# Mutating a minibinder against adenylosuccinate synthetase

The target is adenylosuccinate synthetase from Pseudomonadota, possibly a single domain of it.

Target sequence: MLHYVLGITKAYCTRVGSGPFPSELDIETEGRPGHQMSQKGREFGTVTGRKRRCGWLDLAALRRSIQINGVTGLCITKLDVLDGLDELRICTAYALGGKRVELLPMGADEVANCQPILESMPGWTASTVGMATMDALPVAARAYLERIEDLCGVPIDIVSTGPERRQTIVRRHPLA

Starting binder: MVEITFEKIKDGLYLVEIKLSNGKTVTFYVYEKEFLEFLKDMQRIIDKEDDDDNTFFVVMSNKN

Computed backbone of the complex, before any changes:
């Protein structure tokens, strides 16, 4: 029968392990996007204190995950972590030997030669914290979400704009 | 990957089942009005895990 699969993901990517992360950023240099993701996102383990690797949202990986898991709608979280960045980027695919590929290769040598294909978008300076409608978002933040929606082929039904229940944009309630 | 299922018990009330990575199952009730708060709680729990999954999934089905 009819069912709904909600995929819940951050507005950017992180990784704990040492595996491939094509859109990875420097998390240590102040003033750079990766440092902001790490600090504002509080991207470290509460038990170990180990910092997570952070980087631009990898839409190629997300699109594949959507297909494999039958995702029908998205909930995007931690959008506010990106507030104040001048520029955002989205990894839309990878380049291997000058050829566009949609999946990371399995071999270590091929992975080492694989580069992210990044699409740039304007950032925004206003806060997204606590916004309750798409229209309340800065224009660039709305454009970012709409581009993710366009690229991944499923709607963004929920956007989390903070820790409180009311700090949520709901376009379609999964249980309604 | 964390799987969470919602089974409708009656209008506005759902039985929730969470399958944990250790194989155990946690079961409890959630009112529809509490769904968004539940999502916030789940995100906080997931954020504490040392896990490489960037996406987790909630599967919802209606049963008569």
């Amino acid at each position: 029968m009819l069912h709904y699969v909600l995929g819940i993901t951050k507005a950017y990517c992180t990784r704990v392990g040492s595996g491939p992360f094509p859109s990875e950023l420097d998390i240590e240099t102040e003033g750079r996007p990766g440092h902001q993701m790490s600090q504002k996102g509080r991207e470290f383990g509460t038990v170990t204190g180990r910092k997570r690797r952070c980087g631009w949202l990898d839409l190629a990986a997300l699109r594949r995950s959507i297909q494999i898991n039958g995702v029908t709608g998205l909930c995007i979280t931690k959008l506010d972590v990106l507030d104040g960045l001048d520029e955002l980027r989205i990894c839309t695919a990878y380049a291997l030997g000058g050829k566009r590929v949609e999946l990371l290769p399995m071999g270590a040598d091929e992975v080492a030669n694989c580069q992210p294909i990044l699409e740039s978008m304007p950032g925004w300076t206003a806060s997204t914290v606590g916004m309750a409608t798409m229209d309340a978002l800065p224009v660039a933040a709305r454009a970012y979400l709409e581009r993710i929606e366009d690229l991944c082929g499923v709607p963004i039904d929920i956007v989390s704009t903070g820790p409180e229940r009311r700090q949520t944009i709901v376009r379609r309630h999964p249980l309604a | 990957m964390v799987e969470i299922t919602f089974e409708k018990i009656k209008d506005g009330l759902y039985l929730v089942e969470i399958k944990l990575s250790n194989g155990k199952t946690v079961t409890f009730y959630v009112y529809e009005k509490e769904f968004l708060e539940f999502l916030k709680d789940m995100q906080r729990i997931i954020d504490k895990e040392d896990d490489d999954d960037n996406t987790f999934f909630v599967v919802m089905s209606n049963k008569n």

All structures and binding effects here are computed, not measured.

## Round 1: p.Phe35Gln + p.Met60Trp

What happens with glutamine in the binder's helix and tryptophan in its fourth strand?

Result: The pair is predicted to bind worse, so the starting design remains the reference. Phe35 originally rests against target His173, Pro174 and Leu175, while Met60 contacts Tyr4, Leu6, Pro174 and Leu175. The mutant cannot be placed reliably, and neither mutation can be singled out.

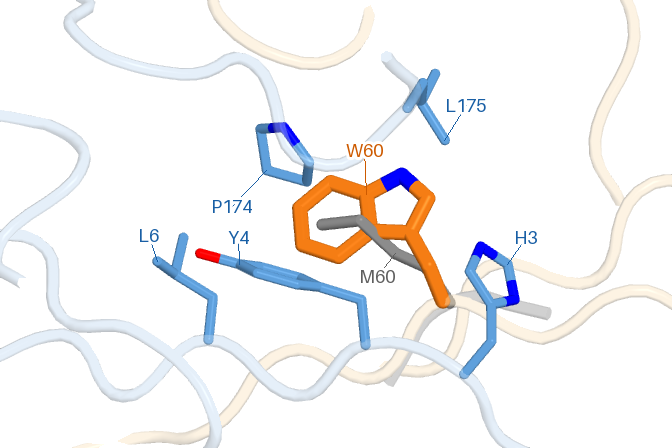
Close-up of p.Met60Trp with target Tyr4, Leu6, Pro174 and Leu175; the old side chain is gray, the new one orange and target residues blue. In every panel, a dashed line is a polar contact in that particular model; the text counts only contacts that most of the models share.

## Round 2: p.Glu32Lys

Does reversing a charge in the binder's helix matter?

Result: Predicted binding is about the same, and the reference stays. Glu32 touches target Leu175; lysine also reaches His173 and hydrogen-bonds to the Leu175 backbone. Binder Tyr14 meanwhile moves its own hydrogen bond from Leu175 to Ala176.

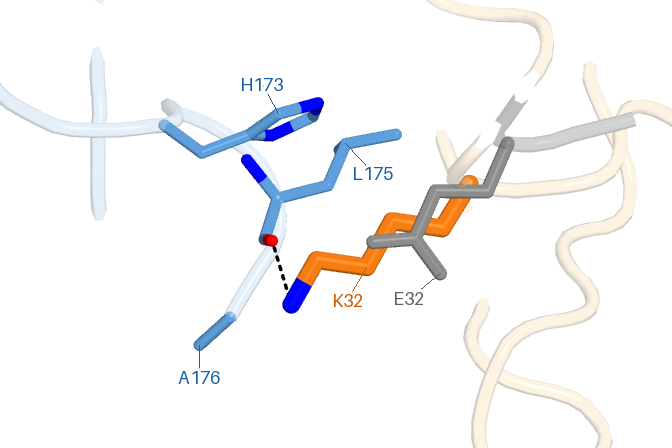
p.Glu32Lys with target His173, Leu175 and Ala176.

## Round 3: p.Leu36Met

How does a longer, more flexible side chain fare at helix position 36?

Result: The design is predicted to bind about equally well and is not kept. Methionine retains leucine's contact with target Val170 and adds Ile158 and His173, with no evident benefit.

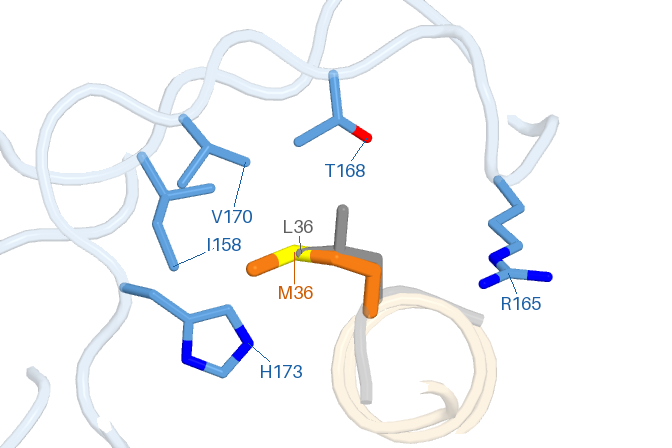
p.Leu36Met with target Ile158, Val170 and His173.

## Round 4: p.Asp51Met + p.Ser61His

What do larger residues do in the binder's loop and fourth strand?

Result: Predicted binding hardly changes, and neither mutation is retained. Position 51 only brushes target Val16 before and after. Ser61 grazes target His3, and histidine extends that faint contact to Met1 and Leu2.

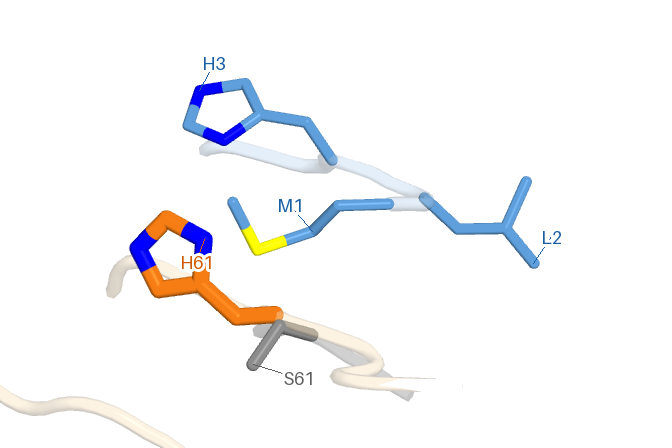
p.Ser61His with target Met1, Leu2 and His3.

## Round 5: p.Tyr14Phe

Does the hydroxyl at position 14, in the binder's second strand, count?

Result: The mutant is predicted to bind much like the reference, which stays. Phenylalanine still leans on target Leu175 but cannot hydrogen-bond to its backbone, suggesting that this bond is dispensable.

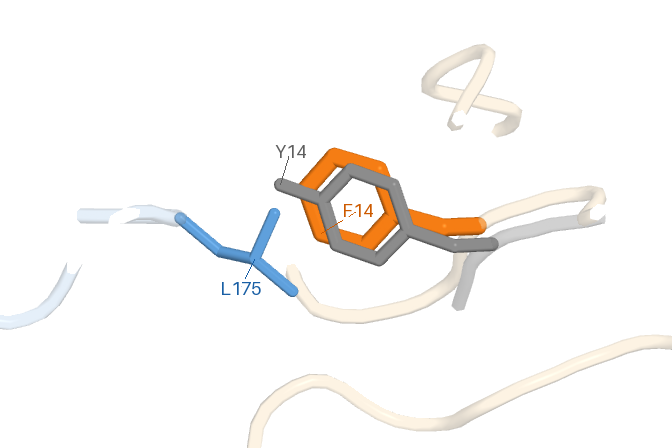
p.Tyr14Phe with target Leu175.

## Round 6: p.Asn62Ile

What follows when a hydrophobic residue replaces asparagine late in the binder's fourth strand?

Result: This design is predicted to bind better and becomes the reference. Asn62 only skims target Leu2. Ile62 nestles against Tyr4 and Leu175 and forms backbone hydrogen bonds with His3 and Tyr4, while binder Val58 gains backbone pairing with target Ile8. Isoleucine favors extended strands, so it plausibly supports this pairing while covering nonpolar surface.

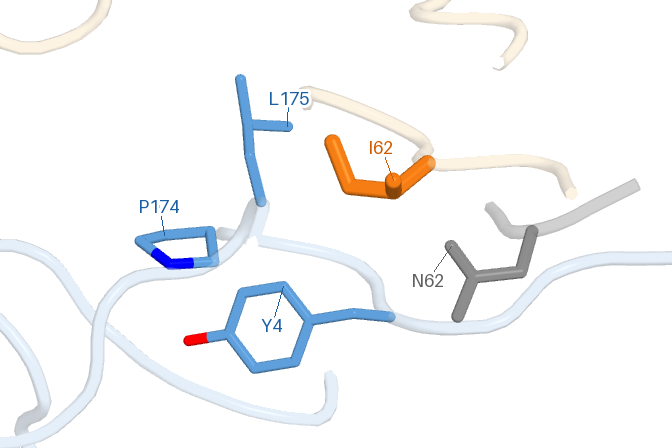
p.Asn62Ile with target Tyr4, Pro174 and Leu175, the old binder laid onto the new pose.

## Round 7: p.Ser61Val

What about valine one position earlier in that strand?

Result: The binder is predicted to bind better again, and Val61 is carried forward. Serine's glancing contacts with target Leu2, Tyr4 and Val5 give way to firm packing against Val5. A compact, beta-branched side chain may suit this spot in a way that round 4's histidine does not.

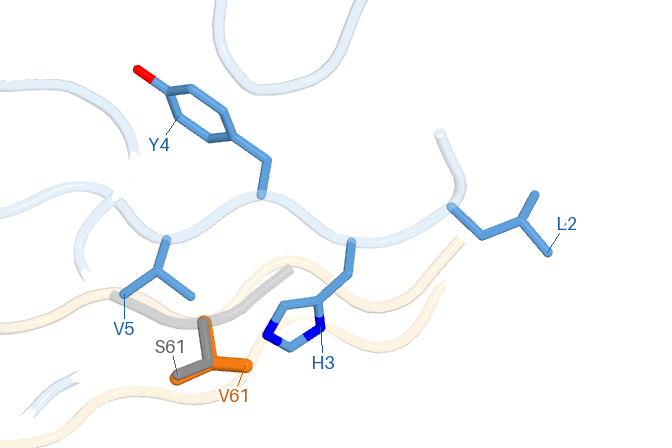
p.Ser61Val with target Leu2, Tyr4 and Val5.

## Round 8: p.Phe35Tyr

What does adding a hydroxyl to the binder's Phe35 do?

Result: The tyrosine version is predicted to bind worse and is dropped. Both rings contact target His173, Pro174 and Leu175, so the contacts do not explain the difference. The hydroxyl may be awkward to accommodate in largely nonpolar surroundings.

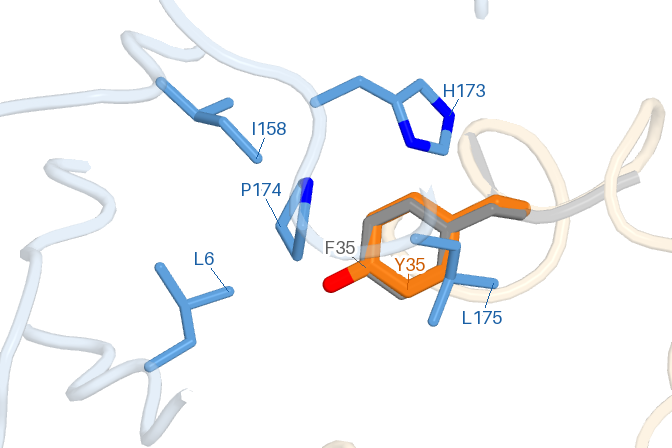
p.Phe35Tyr with target His173, Pro174 and Leu175.

## Round 9: p.Tyr14Met + p.Leu36Val

How does the binder respond to methionine in its second strand and valine in its helix?

Result: It is predicted to bind far worse, leaving the reference in place. Met14 touches target Leu175 without tyrosine's hydrogen bond, and the shorter Val36 meets Thr168 instead of Val170. Binder Phe6 also loses Leu175. Since round 5 tolerates losing the hydrogen bond, poorer packing is the likelier cause, though either mutation could be responsible.

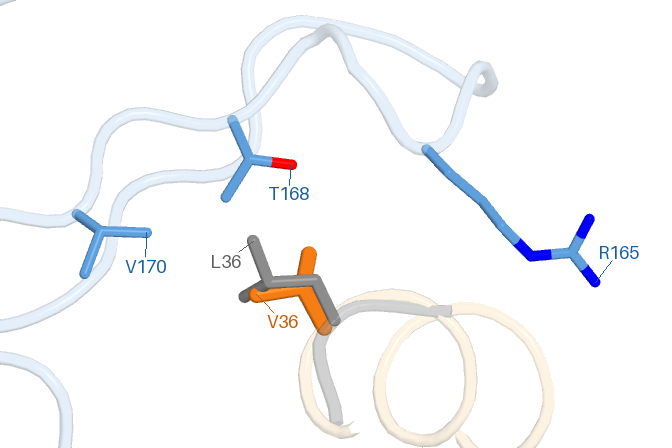
p.Leu36Val with target Thr168 and Val170.

## Round 10: p.Glu32Lys + p.Val59Ile

What if the helix lysine comes with a slightly larger residue in the binder's fourth strand?

Result: Together they are predicted to bind better, and both enter the reference. Lys32 adds target His173 to glutamate's Leu175 contact. Val59 lies against target Asn69, whereas Ile59 here contacts Ile8 and pairs its backbone with Leu6. Lysine alone is neutral in round 2, which points toward isoleucine, but that comparison uses an earlier reference.

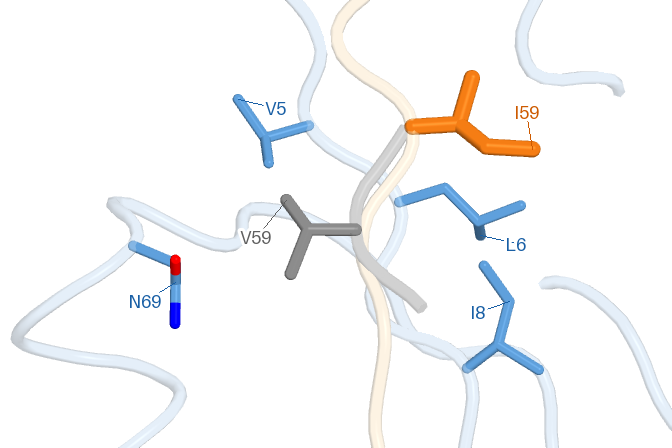
p.Val59Ile with target Leu6, Ile8 and Asn69.

## Round 11: p.Glu37Asp

Does shortening an acidic side chain in the binder's helix make a difference?

Result: Predicted binding stays about level, so Glu37 remains. Glutamate scarcely reaches target Arg165, while aspartate sits against it and forms a salt bridge. Competition from water may limit that bridge's value.

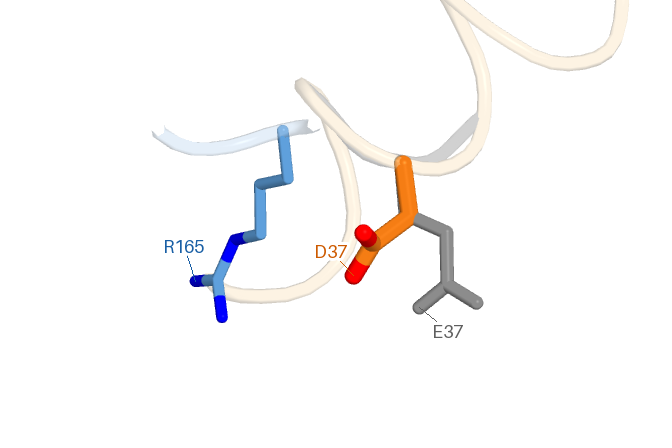
p.Glu37Asp with target Arg165.

## Round 12: p.Gln43Ile + p.Asp50Pro

How do isoleucine in the binder's helix and proline in the following loop fare?

Result: The combination is predicted to bind better and becomes the reference. Ile43 keeps glutamine's contact with target Thr77, now with a nonpolar side chain. Asp50 touches target Gly45 and hydrogen-bonds to the Thr48 backbone; Pro50 instead rests against Val16 and Arg52 and may stiffen the loop. Their separate contributions are unknown.

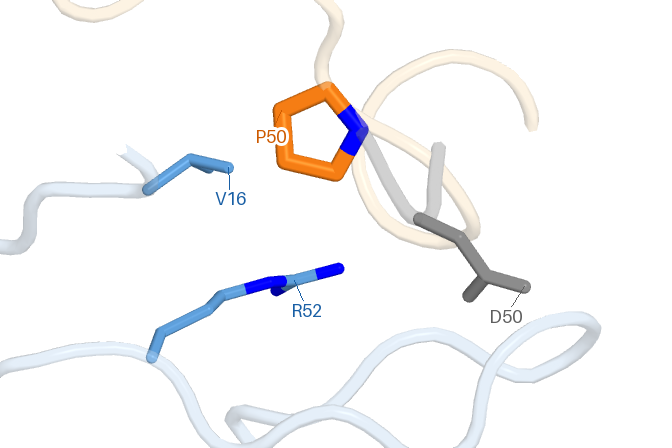
p.Asp50Pro with target Val16 and Arg52, the old binder laid onto the new pose.

## Round 13: p.Glu34Asp + p.Lys48Glu

What comes of a shorter acid and a charge reversal in the binder's helix?

Result: No clear change in binding is predicted, and the reference stands. Glu34 has no lasting target contact, and aspartate only grazes Arg165. Position 48 swaps a backbone hydrogen bond with target Arg52 for one with Thr46, which Glu48 also leans against.

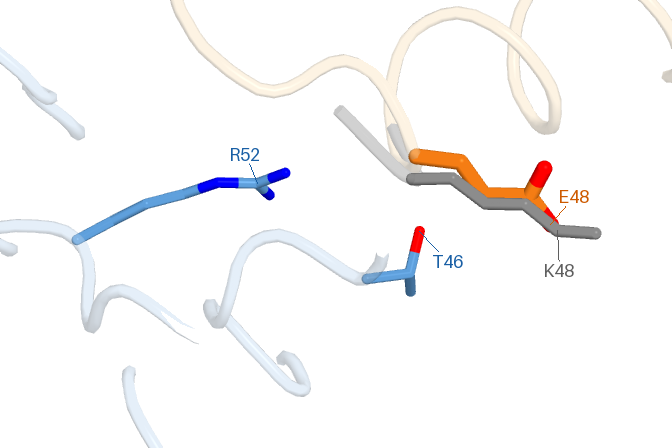
p.Lys48Glu with target Thr46 and Arg52.

## Round 14: p.Asp47Asn + p.Ile59Ala

What happens on neutralizing a helix aspartate and trimming a strand residue of the binder?

Result: This pair is predicted to bind far worse and is discarded. Asp47, although near the like-charged target Glu43, forms salt bridges with Arg52 and Lys78; asparagine keeps only the backbone hydrogen bond to Arg52. Ile59 contacts target Asn69 in the current reference, while alanine offers just backbone pairing with Leu6. Binder Phe56 also loses target Ile8 and Thr9. Lost charge, lost packing or both could be responsible.

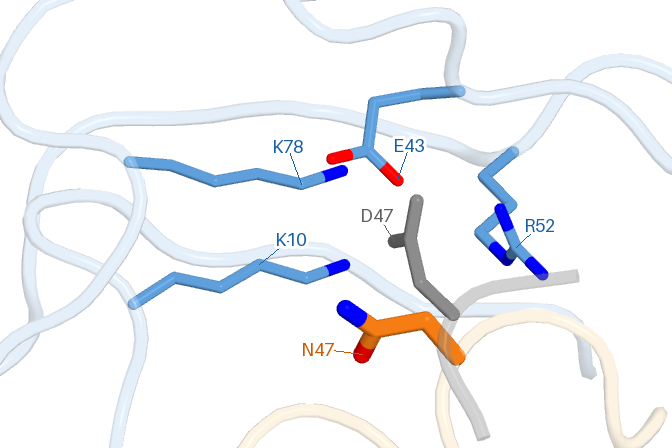
p.Asp47Asn with target Glu43, Arg52 and Lys78.

## Round 15: p.Glu49Met

How does methionine compare with glutamate at position 49 of the binder's loop?

Result: With methionine, the design is predicted to bind far worse, so Glu49 stays. Glutamate hydrogen-bonds to the backbone of target Thr46 and Val47 and lies against Val47. Methionine has only a backbone hydrogen bond to Arg52, and distant contacts shift too. The carboxylate probably anchors the loop as a nonpolar side chain cannot.

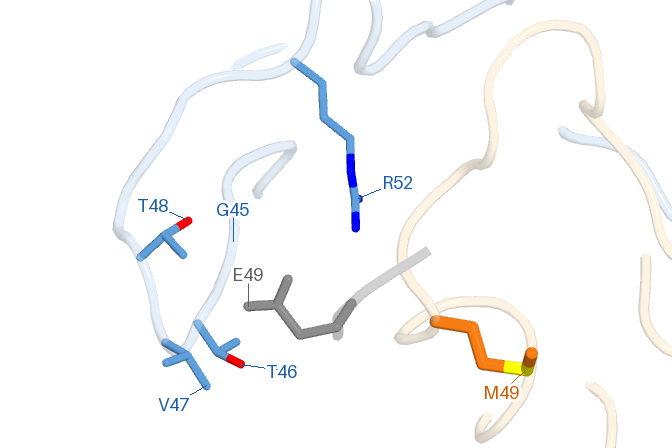
p.Glu49Met with target Thr46, Val47 and Arg52.

## Round 16: p.Phe35Gly

What if the binder's helix has no side chain at position 35?

Result: The glycine mutant is predicted to bind worse and is set aside. Phenylalanine's packing against target His173, Pro174 and Leu175 dwindles to a faint touch on Leu175. The pose shifts, with binder Leu36 losing target Val170 and binder Leu39 losing target Ile8 and Ile158. Together with round 8, this suggests that the site favors a plain aromatic ring.

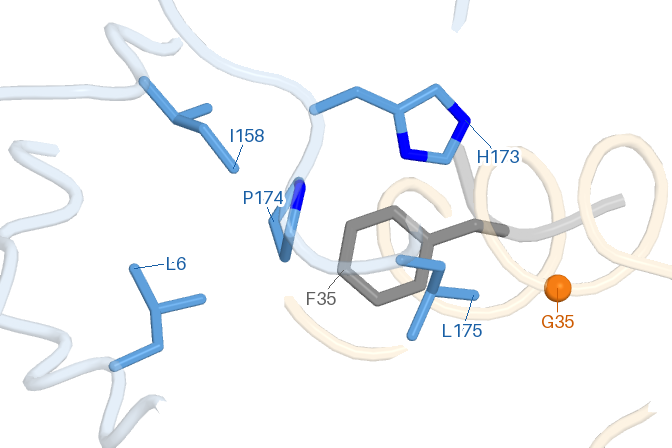
p.Phe35Gly with target His173, Pro174 and Leu175.

## Round 17: p.Phe56Met

What does exchanging a ring for a flexible chain do in the binder's loop?

Result: The mutant is predicted to bind far worse, and Phe56 is retained. Phenylalanine sits among target Gly7, Ile8, Thr9, Leu62, Ser65, Ile66, Val71 and Leu74, whereas methionine merely brushes Ile8 and Thr9. This mostly hydrophobic pocket seems to need the ring's bulk and shape.

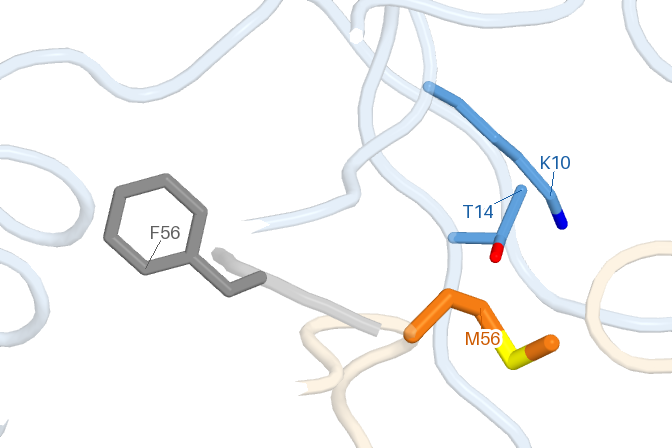
p.Phe56Met with target Lys10 and Thr14, the old binder laid onto the new pose.

## The final design

The best design is the reference from round 12, carrying p.Glu32Lys + p.Gln43Ile + p.Asp50Pro + p.Val59Ile + p.Ser61Val + p.Asn62Ile. It is predicted to bind far better than the start, with a confidently modelled interface.

Final binder: MVEITFEKIKDGLYLVEIKLSNGKTVTFYVYKKEFLEFLKDMIRIIDKEPDDDNTFFVIMVIKN

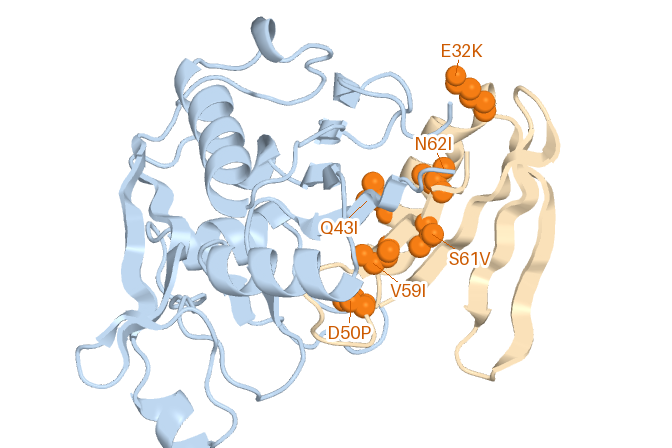
The final complex, with the target pale blue, the binder pale orange and side chains that differ from the start as orange spheres.

## What this target wants

The predictions favor a binder strand that pairs with the backbone of target Tyr4, Leu6 and Ile8. Beta-branched hydrophobic residues suit it: valine at binder position 61, isoleucine at 62 and, less certainly, isoleucine at 59.

They also favor phenylalanine at binder position 35, against target His173 to Leu175, and at 56, in the pocket lined by target Ile8, Leu62, Ile66, Val71 and Leu74. Binder position 14 accepts tyrosine or phenylalanine, and 36 accepts leucine or methionine. Ile43 and Pro50 are supported only as a pair.

Among polar binder residues, the predictions favor Glu49 against the target's Thr46 and Val47 backbone, and probably Asp47 beside target Arg52 and Lys78. Binder Lys40 hydrogen-bonds to target Ser160 and Thr168 but is untested.

The predictions argue against tyrosine or glycine at binder position 35, methionine at 49 or 56, and the paired mutations at 35 and 60, 14 and 36, and 47 and 59. Extra contacts alone, such as a salt bridge to target Arg165, need not improve predicted binding.